# Substitutions in an antibody Fv against an anti-sigma factor antagonist

The binder, an antibody Fv, covered a surface of helices and adjoining loops on an anti-sigma factor antagonist from Oceanidesulfovibrio, where hydrophobic side chains lay among small polar and acidic ones. All structures and outcomes below are computed predictions, unverified by experiment.

Target sequence (possibly a single domain): MQIETTQKNGVIVVRMKARELAYSVCEEFQHAMEELLASGHSTLLIDFSTIEFMDSSGIGTLISLRNKAHEKGGEVALARIAASVQKVLRITQLDKIFPVYDELEHGVRELAAR

Starting design: VH: DVQLQESGPSLVKPSQTLSLTCSVTGDSSNSYFWSWIRKFPGNRLEYMGYVIILGGAVYNPSLKSRISITRDTSKNQYYLDLNSVTTEDTATYYCANWNLQYWGQGTLVTVSA VL: DIVLTQSPATLSVTPGNSVSLSCRASQSVRHNLHWYQQKSHESPRLLIKYVSHLHSGIPSRFRGRGRGTRFRLSINSVETEDFGMYFCQQSNFTGTTFGGGTKLEIK

Co-folded model of the target and the binder:
Amino acid sequence: MQIETTQKNGVIVVRMKARELAYSVCEEFQHAMEELLASGHSTLLIDFSTIEFMDSSGIGTLISLRNKAHEKGGEVALARIAASVQKVLRITQLDKIFPVYDELEHGVRELAAR
Amino acid sequence: DVQLQESGPSLVKPSQTLSLTCSVTGDSSNSYFWSWIRKFPGNRLEYMGYVIILGGAVYNPSLKSRISITRDTSKNQYYLDLNSVTTEDTATYYCANWNLQYWGQGTLVTVSA
Amino acid sequence: DIVLTQSPATLSVTPGNSVSLSCRASQSVRHNLHWYQQKSHESPRLLIKYVSHLHSGIPSRFRGRGRGTRFRLSINSVETEDFGMYFCQQSNFTGTTFGGGTKLEIK
């Protein structure tokens, strides 16, 4: 799984190069995110523009990442999610927990203002 | 490792509410989903629903009008309420995590007049 | 609802022989297909997750394969401890279902 990061105003924008956040890639994704947290980056905006599918492993990974970011005073938000991912968040009621933005720049401004 | 234990009544009368508790011990820090499953006489398994620690509950549509799954995270306990039971609800009830890796021992609940 | 159909319903085998159990889904479940064993008077035990990933502590004689709608569980050189019920299970966020089970019994 290829991941690209950009820092803007204290927010790390994470771009995933995979079509899914699921069992087969969650361990690699989790490792990369833990390295960001260990480097002192705790406010993350995850770009889902390439993600078409997410399973329970993906959800568990996002929850774990959010908890670790919150322990460091940060936040995890999602951007550019597909309708299929939005449906999963609504069904599980996690749409009330994760901030979601349609555009990366909007997400950066909102997260930086916090 | 995580350990789960179901508790509650073994006999419930028709039309009453079946209420069970799942107590979770051990290292549950990576478990965010908690489920209830039942096994009917004749070995048929039915997934009843789950609750997410930070989210809400999701139920089997066949039970949606009668079921409630709730939690008390400070006690690490998860609850099943099944309303308006009939003899067809006689089963062994299990709690488990979402991926069904950890299961309780199960508790037999008989619904009988 | 996704229906999981397991076959055969009962499979008789002499210890030492190999067997294969089938699970068919009414629609694609991608890789979200899991296998459980349940012996008399015990709770279900996870054997294989996500089609082919052996759960920790499960002997390597168990193997899963398949994709989409067709899945199999193989047991090479069945041991006496392997007799019991076997269930396939799929999960998604709106509904999780189990197959009807295959009973593996001594021939």

Binder residues carry the prefix HC (heavy chain) or LC (light chain), and unprefixed residues belong to the target. Numbering is sequential along each chain. Each round modified the working design, the best obtained up to that point.

## Round 1

The outcome of HC F33→T/HC A57→T/LC R30→W was a large predicted loss of binding. No reliable complex emerged. In CDR-L1, LC R30 had formed a salt bridge with E20 and rested against F53, and tryptophan cannot supply that charge. In CDR-H1, threonine offered less surface than HC F33 had presented to I59. HC A57 had only grazed Q93.

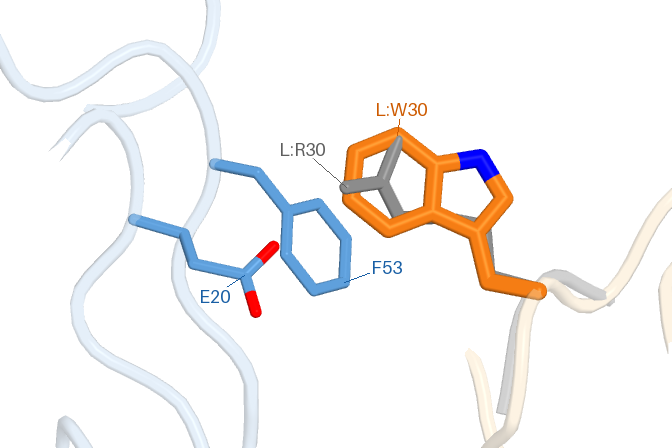
LC R30→W, overlaid on the earlier pose, near E20 and F53, with the old side chain gray, the new one orange and target residues blue. Dashes in these pictures mark polar contacts in a single prediction; the description keeps to bonds found in a majority of the models.

## Round 2

As far as predicted binding went, HC V58→A/HC W98→V/LC Y50→L/LC F93→Y was strongly detrimental. The variant could not be placed with confidence. HC W98 (CDR-H3) and LC Y50 (CDR-L2) had donated or shared hydrogen bonds with S56 and S57, respectively, which aliphatic side chains cannot do. HC V58 had touched I91. LC F93 (CDR-L3) had lain among D55, S56, I59, V88 and T92, where an added hydroxyl may have been hard to accommodate.

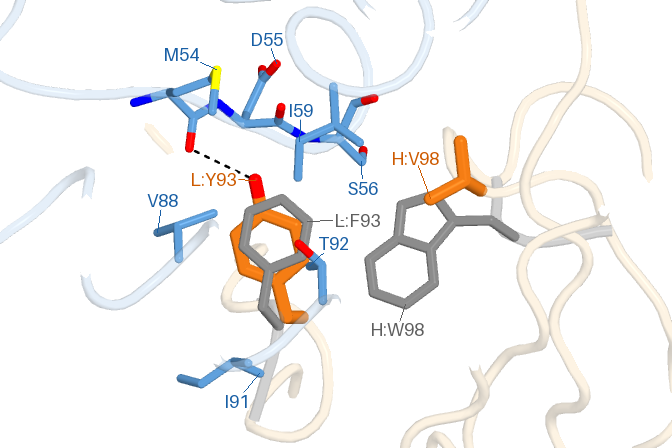
LC F93→Y and HC W98→V beside target residues including S56, I59, V88 and T92.

## Round 3

Were HC F33→V/HC I52→L/LC Y50→N adopted, the target would be expected to be held far more weakly. The model found no dependable pose. The rings that had met I59 (HC F33) and Y23 (LC Y50) were both removed, plausibly at a cost in packing, while leucine reshaped the CDR-H2 side chain that had adjoined T92 and L94.

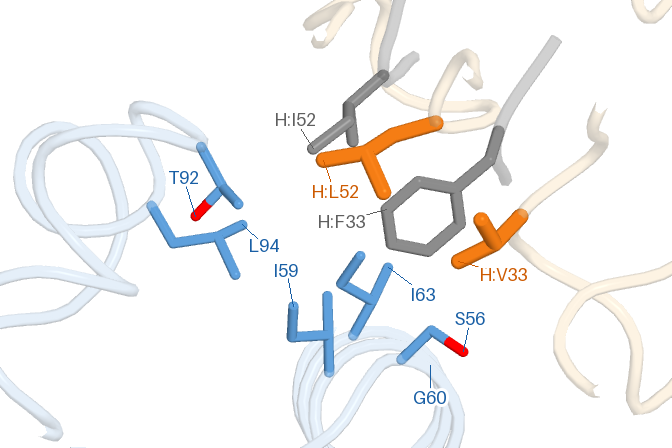
HC I52→L and HC F33→V near I59, I63, T92 and L94.

## Round 4

The predicted affinity of the HC G56→Q/LC Y50→V/LC H53→L variant came out far behind the working design. Its position on the target was uncertain. LC Y50 and LC H53 had both leaned on Y23, and neither replacement was aromatic. HC G56 had made a backbone-to-backbone hydrogen bond with T92, a close approach that may depend on glycine's size and flexibility.

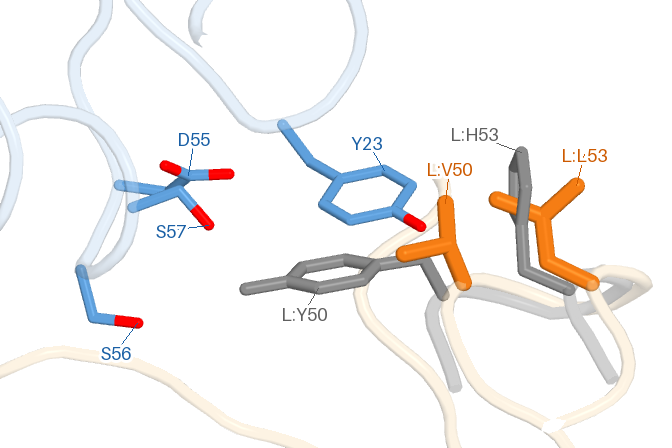
LC Y50→V and LC H53→L, overlaid on the earlier pose, near Y23, D55 and S57.

## Round 5

The effect of HC I53→L/HC L54→A on modelled binding was detrimental. In CDR-H2, HC L54 had skimmed I63, R66, N67, L94 and I97, whereas alanine skimmed only I97. HC I53 had made no stable contact, and leucine just reached R66.

The pose shifted. HC F33 exchanged I59 for I63 and L94, and HC A57 gained a backbone hydrogen bond to Q93, but HC I52 left T92 and LC Y50 lost its bond to S57. These losses may have outweighed the gains.

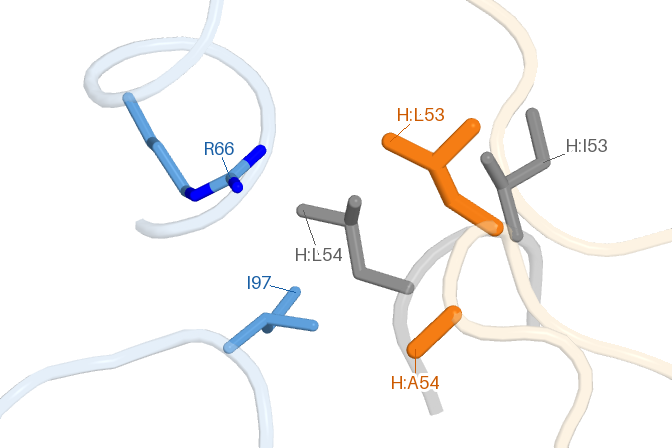
HC L54→A and HC I53→L near R66 and I97, with the old binder overlaid on the new pose.

## Round 6

The outcome of HC S31→L/HC Y32→F/HC I52→G/HC L54→A was a predicted gain in binding, and this variant became the working design. HC G52 gave up the contacts with T92 and L94, while HC A54 settled against Q93. HC F33 gained I63 and T92, and HC I53 reached I63, suggesting that a slimmer CDR-H2 let neighboring hydrophobic residues sit closer.

HC F32 kept I63 but lost S64, and HC 31 remained clear of the target. Because HC L54→A had also appeared in round 5, its value probably depended on context.

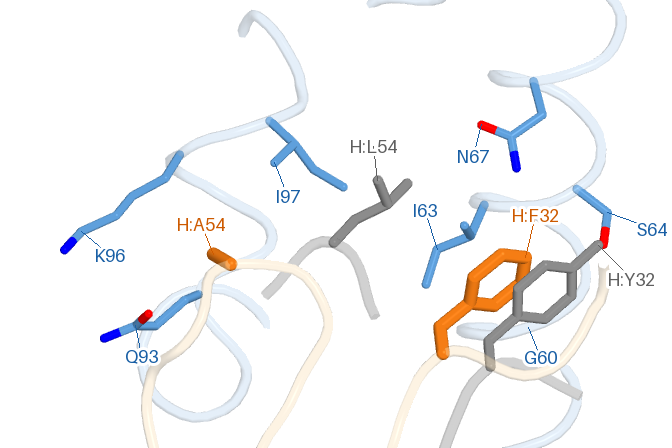
HC Y32→F and HC L54→A near I63, S64, Q93 and I97.

## Round 7

For predicted binding, HC V58→I/LC Y50→I/LC F93→P was highly unfavorable. No trustworthy pose was obtained. Proline removed a ring that had spanned M54, D55, S56, I59, V88 and T92, and it may also have constrained CDR-L3. Isoleucine could not reproduce the hydrogen bond from LC Y50 to S57. HC V58 had by then been only marginally in contact with I91.

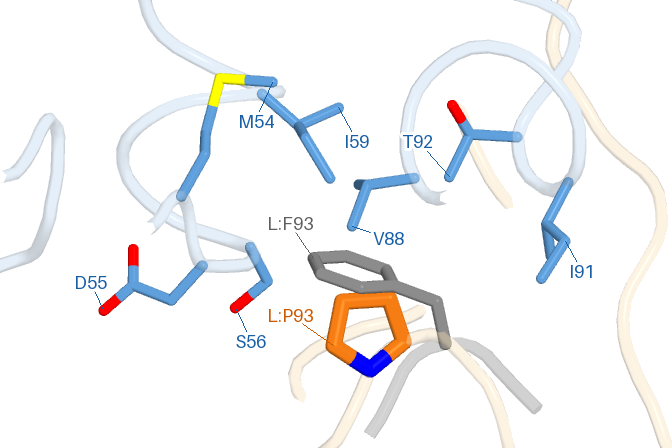
LC F93→P among target residues including M54, S56, I59, V88 and T92.

## Round 8

With LC N32→T/LC G95→S adopted, the target was predicted to be held more tightly, and both substitutions were carried forward. In CDR-L1, LC N32 had brushed F53 and D55, whereas threonine sat firmly against F53, perhaps through its methyl group. LC 95 made no lasting contact before or after. Nearby, framework residue LC K49 gained Y23 and LC Y50 gained D55, although LC H31 lost Y23.

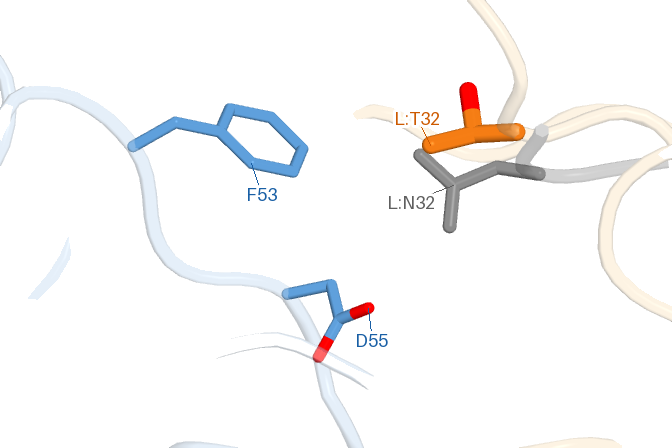
LC N32→T beside F53 and D55.

## Round 9

The computed affinity of the HC L31→S/HC G52→N/HC I53→L/LC T32→H variant fell far below that of the working design. Its binding mode was unresolved. Asparagine returned bulk to HC 52, leucine altered the branching of a side chain lying against I63 and I97, and histidine enlarged the residue facing F53. Crowding at any of these sites was possible. HC L31 had not engaged the target.

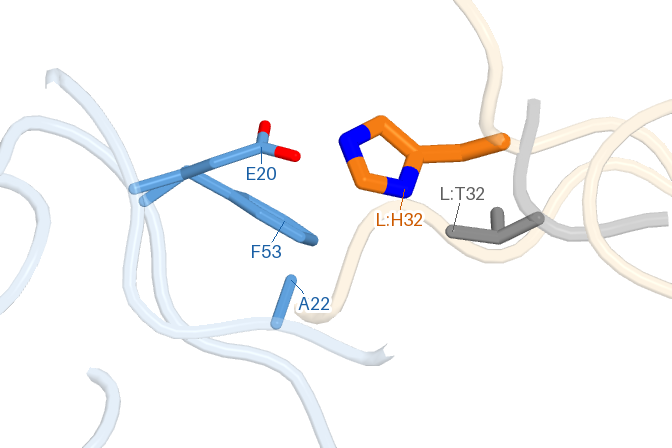
LC T32→H near E20, A22 and F53.

## Round 10

The effect of HC I53→L/HC Q101→D on predicted binding was unfavorable. Leucine kept I63 but lost I97, suggesting that the β-branched isoleucine fitted this hydrophobic patch better. HC 101, in CDR-H3, made no steady contact in either form, although an indirect effect of its new charge could not be excluded. HC N99 gained a hydrogen bond to S56, and LC K49 lost Y23.

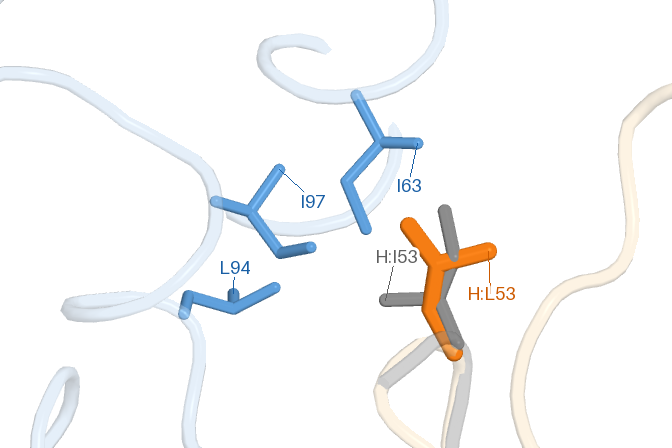
HC I53→L near I63, L94 and I97.

## Round 11

The outcome of HC Y50→D/HC G56→I was a severe loss of predicted binding. The complex could not be modelled reliably. Both positions lay in CDR-H2. The backbone of HC G56 had been hydrogen-bonded to Q93, an arrangement that a branched side chain could obstruct. HC Y50 had only grazed I91 and T92, but aspartate would bring a charge to that largely nonpolar spot.

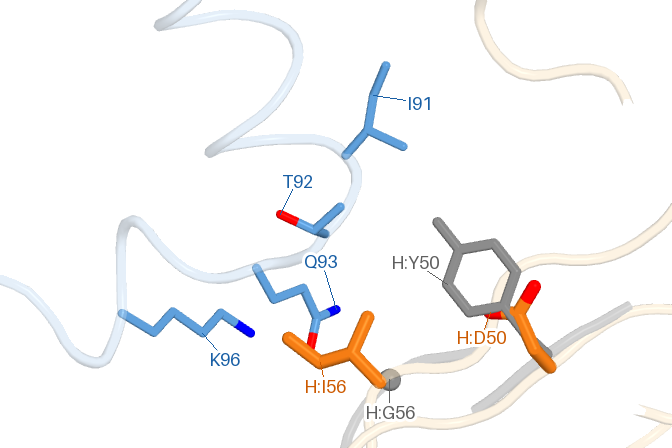
HC Y50→D and HC G56→I, overlaid on the earlier pose, near I91, T92 and Q93.

## Round 12

In terms of modelled binding, HC Y50→Q/LC Y50→K/LC T94→S was very damaging. No convincing pose remained. LC Y50 had lain against Y23 and D55 and hydrogen-bonded to D55 and S57. Lysine might in principle pair with D55, but it lacks the flat ring. Serine removed a methyl group from LC 94, which had met I91, and glutamine replaced the HC ring at the edge of I91 and T92.

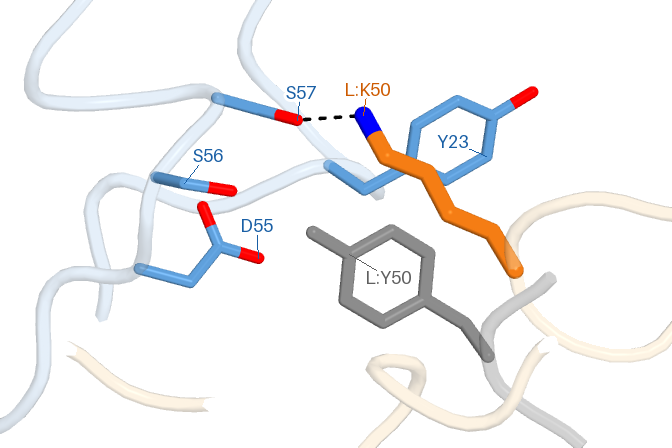
LC Y50→K near Y23, D55, S56 and S57.

## Round 13

With HC F32→Y/LC H31→N/LC T96→S in place, the target was expected to be held more tightly, and the variant became the working design. The restored HC tyrosine extended along the helix to G60, I63 and S64, whereas phenylalanine had met only I63. Neither LC position contacted the target steadily before or after. The broader tyrosine contact was a plausible explanation, although it was not tested alone.

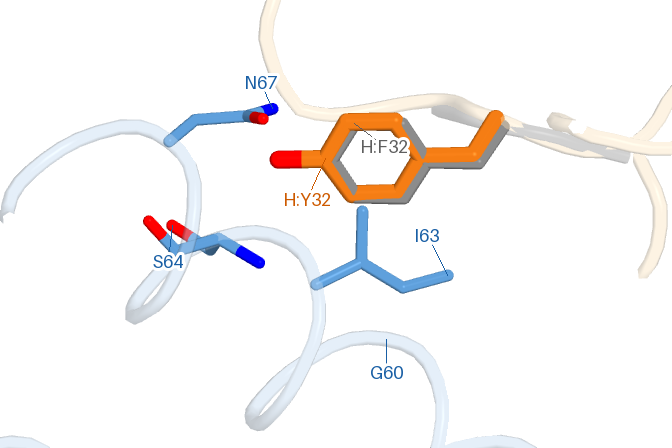
HC F32→Y beside G60, I63, S64 and N67.

## Round 14

The predicted affinity of the HC Y32→N/LC Y50→F/LC F93→L variant came out far behind the working design. HC N32 retained only I63. LC F50 still lay against Y23 and D55 but, lacking the hydroxyl, lost the bond to S57. LC L93 no longer reached M54 or T92.

Although HC Y50 gained T92, HC F33 and HC W98 both lost it, and the HC G56 bond to Q93 disappeared. Chemically modest changes thus appeared to loosen the wider interface.

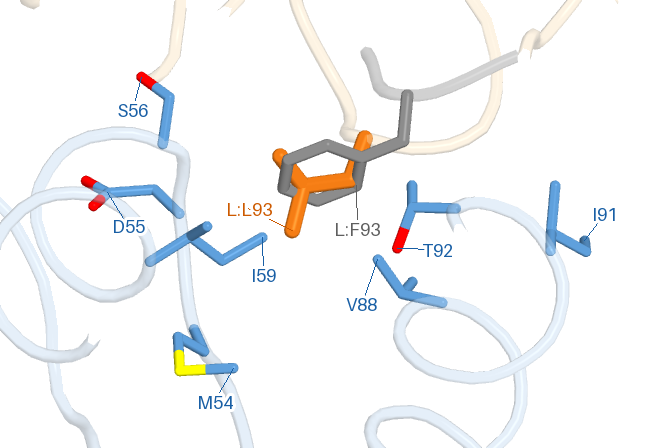
LC F93→L among target residues including M54, I59, V88 and T92.

## Round 15

The effect of HC G56→Y/HC N99→K/LC F93→T/LC T94→I on computed binding was strongly detrimental. The variant had no well-defined pose. Tyrosine added bulk where HC G56 had bonded to Q93, and lysine replaced the short amide that had bonded to S56. In CDR-L3, threonine was probably too small to fill the site of LC F93, and isoleucine enlarged the residue facing I91.

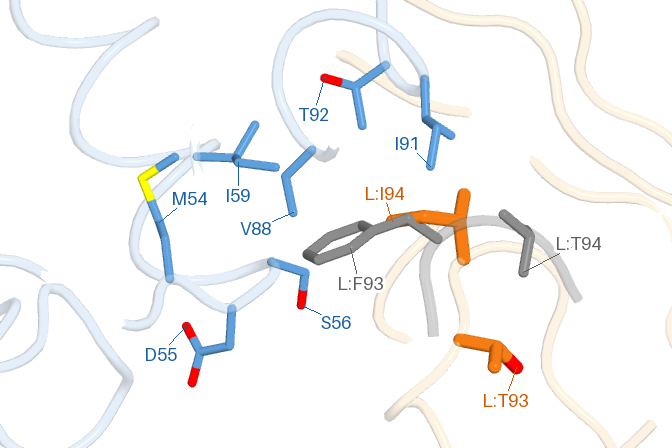
LC F93→T and LC T94→I, overlaid on the earlier pose, near I59, V88, I91 and T92.

## The final design and the target's preferences

The best design came from round 13. It had a confidently modelled interface and was predicted to bind far better than the start. It carried HC S31→L/HC I52→G/HC L54→A and LC H31→N/LC N32→T/LC G95→S/LC T96→S.

Final design: VH: DVQLQESGPSLVKPSQTLSLTCSVTGDSSNLYFWSWIRKFPGNRLEYMGYVGIAGGAVYNPSLKSRISITRDTSKNQYYLDLNSVTTEDTATYYCANWNLQYWGQGTLVTVSA VL: DIVLTQSPATLSVTPGNSVSLSCRASQSVRNTLHWYQQKSHESPRLLIKYVSHLHSGIPSRFRGRGRGTRFRLSINSVETEDFGMYFCQQSNFTSSTFGGGTKLEIK

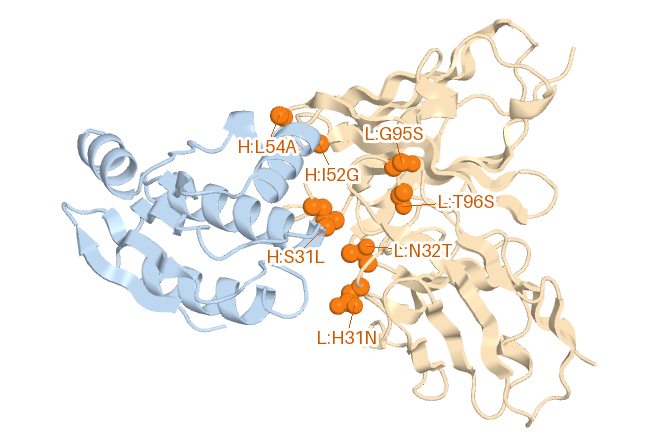
The final complex, with the target pale blue, the binder pale orange and side chains that differ from the start shown as orange spheres.

The predictions favored aromatic side chains at the center: LC F93 between M54, I59, V88 and T92, HC F33 and HC W98 against I59 and T92, and HC Y32 along G60, I63 and S64. LC Y50 offered both a ring for Y23 and a hydroxyl for S57. Around these, the favored design used LC R30 for the charge of E20, HC N99 for a hydrogen bond to S56, LC K49 and LC H53 against Y23, and LC T94 against I91. In CDR-H2, small residues at HC 52, 54 and 56 accompanied close contact with Q93, while HC I53 covered I63 and I97.

The predictions disfavored every variant that replaced LC Y50, LC F93, HC F33 or HC G56, and every one with leucine at HC 53. Since substitutions were always made in groups, these preferences remain inferences. Together they favored keeping the central rings and their neighboring hydrogen bonds and avoiding added bulk in CDR-H2.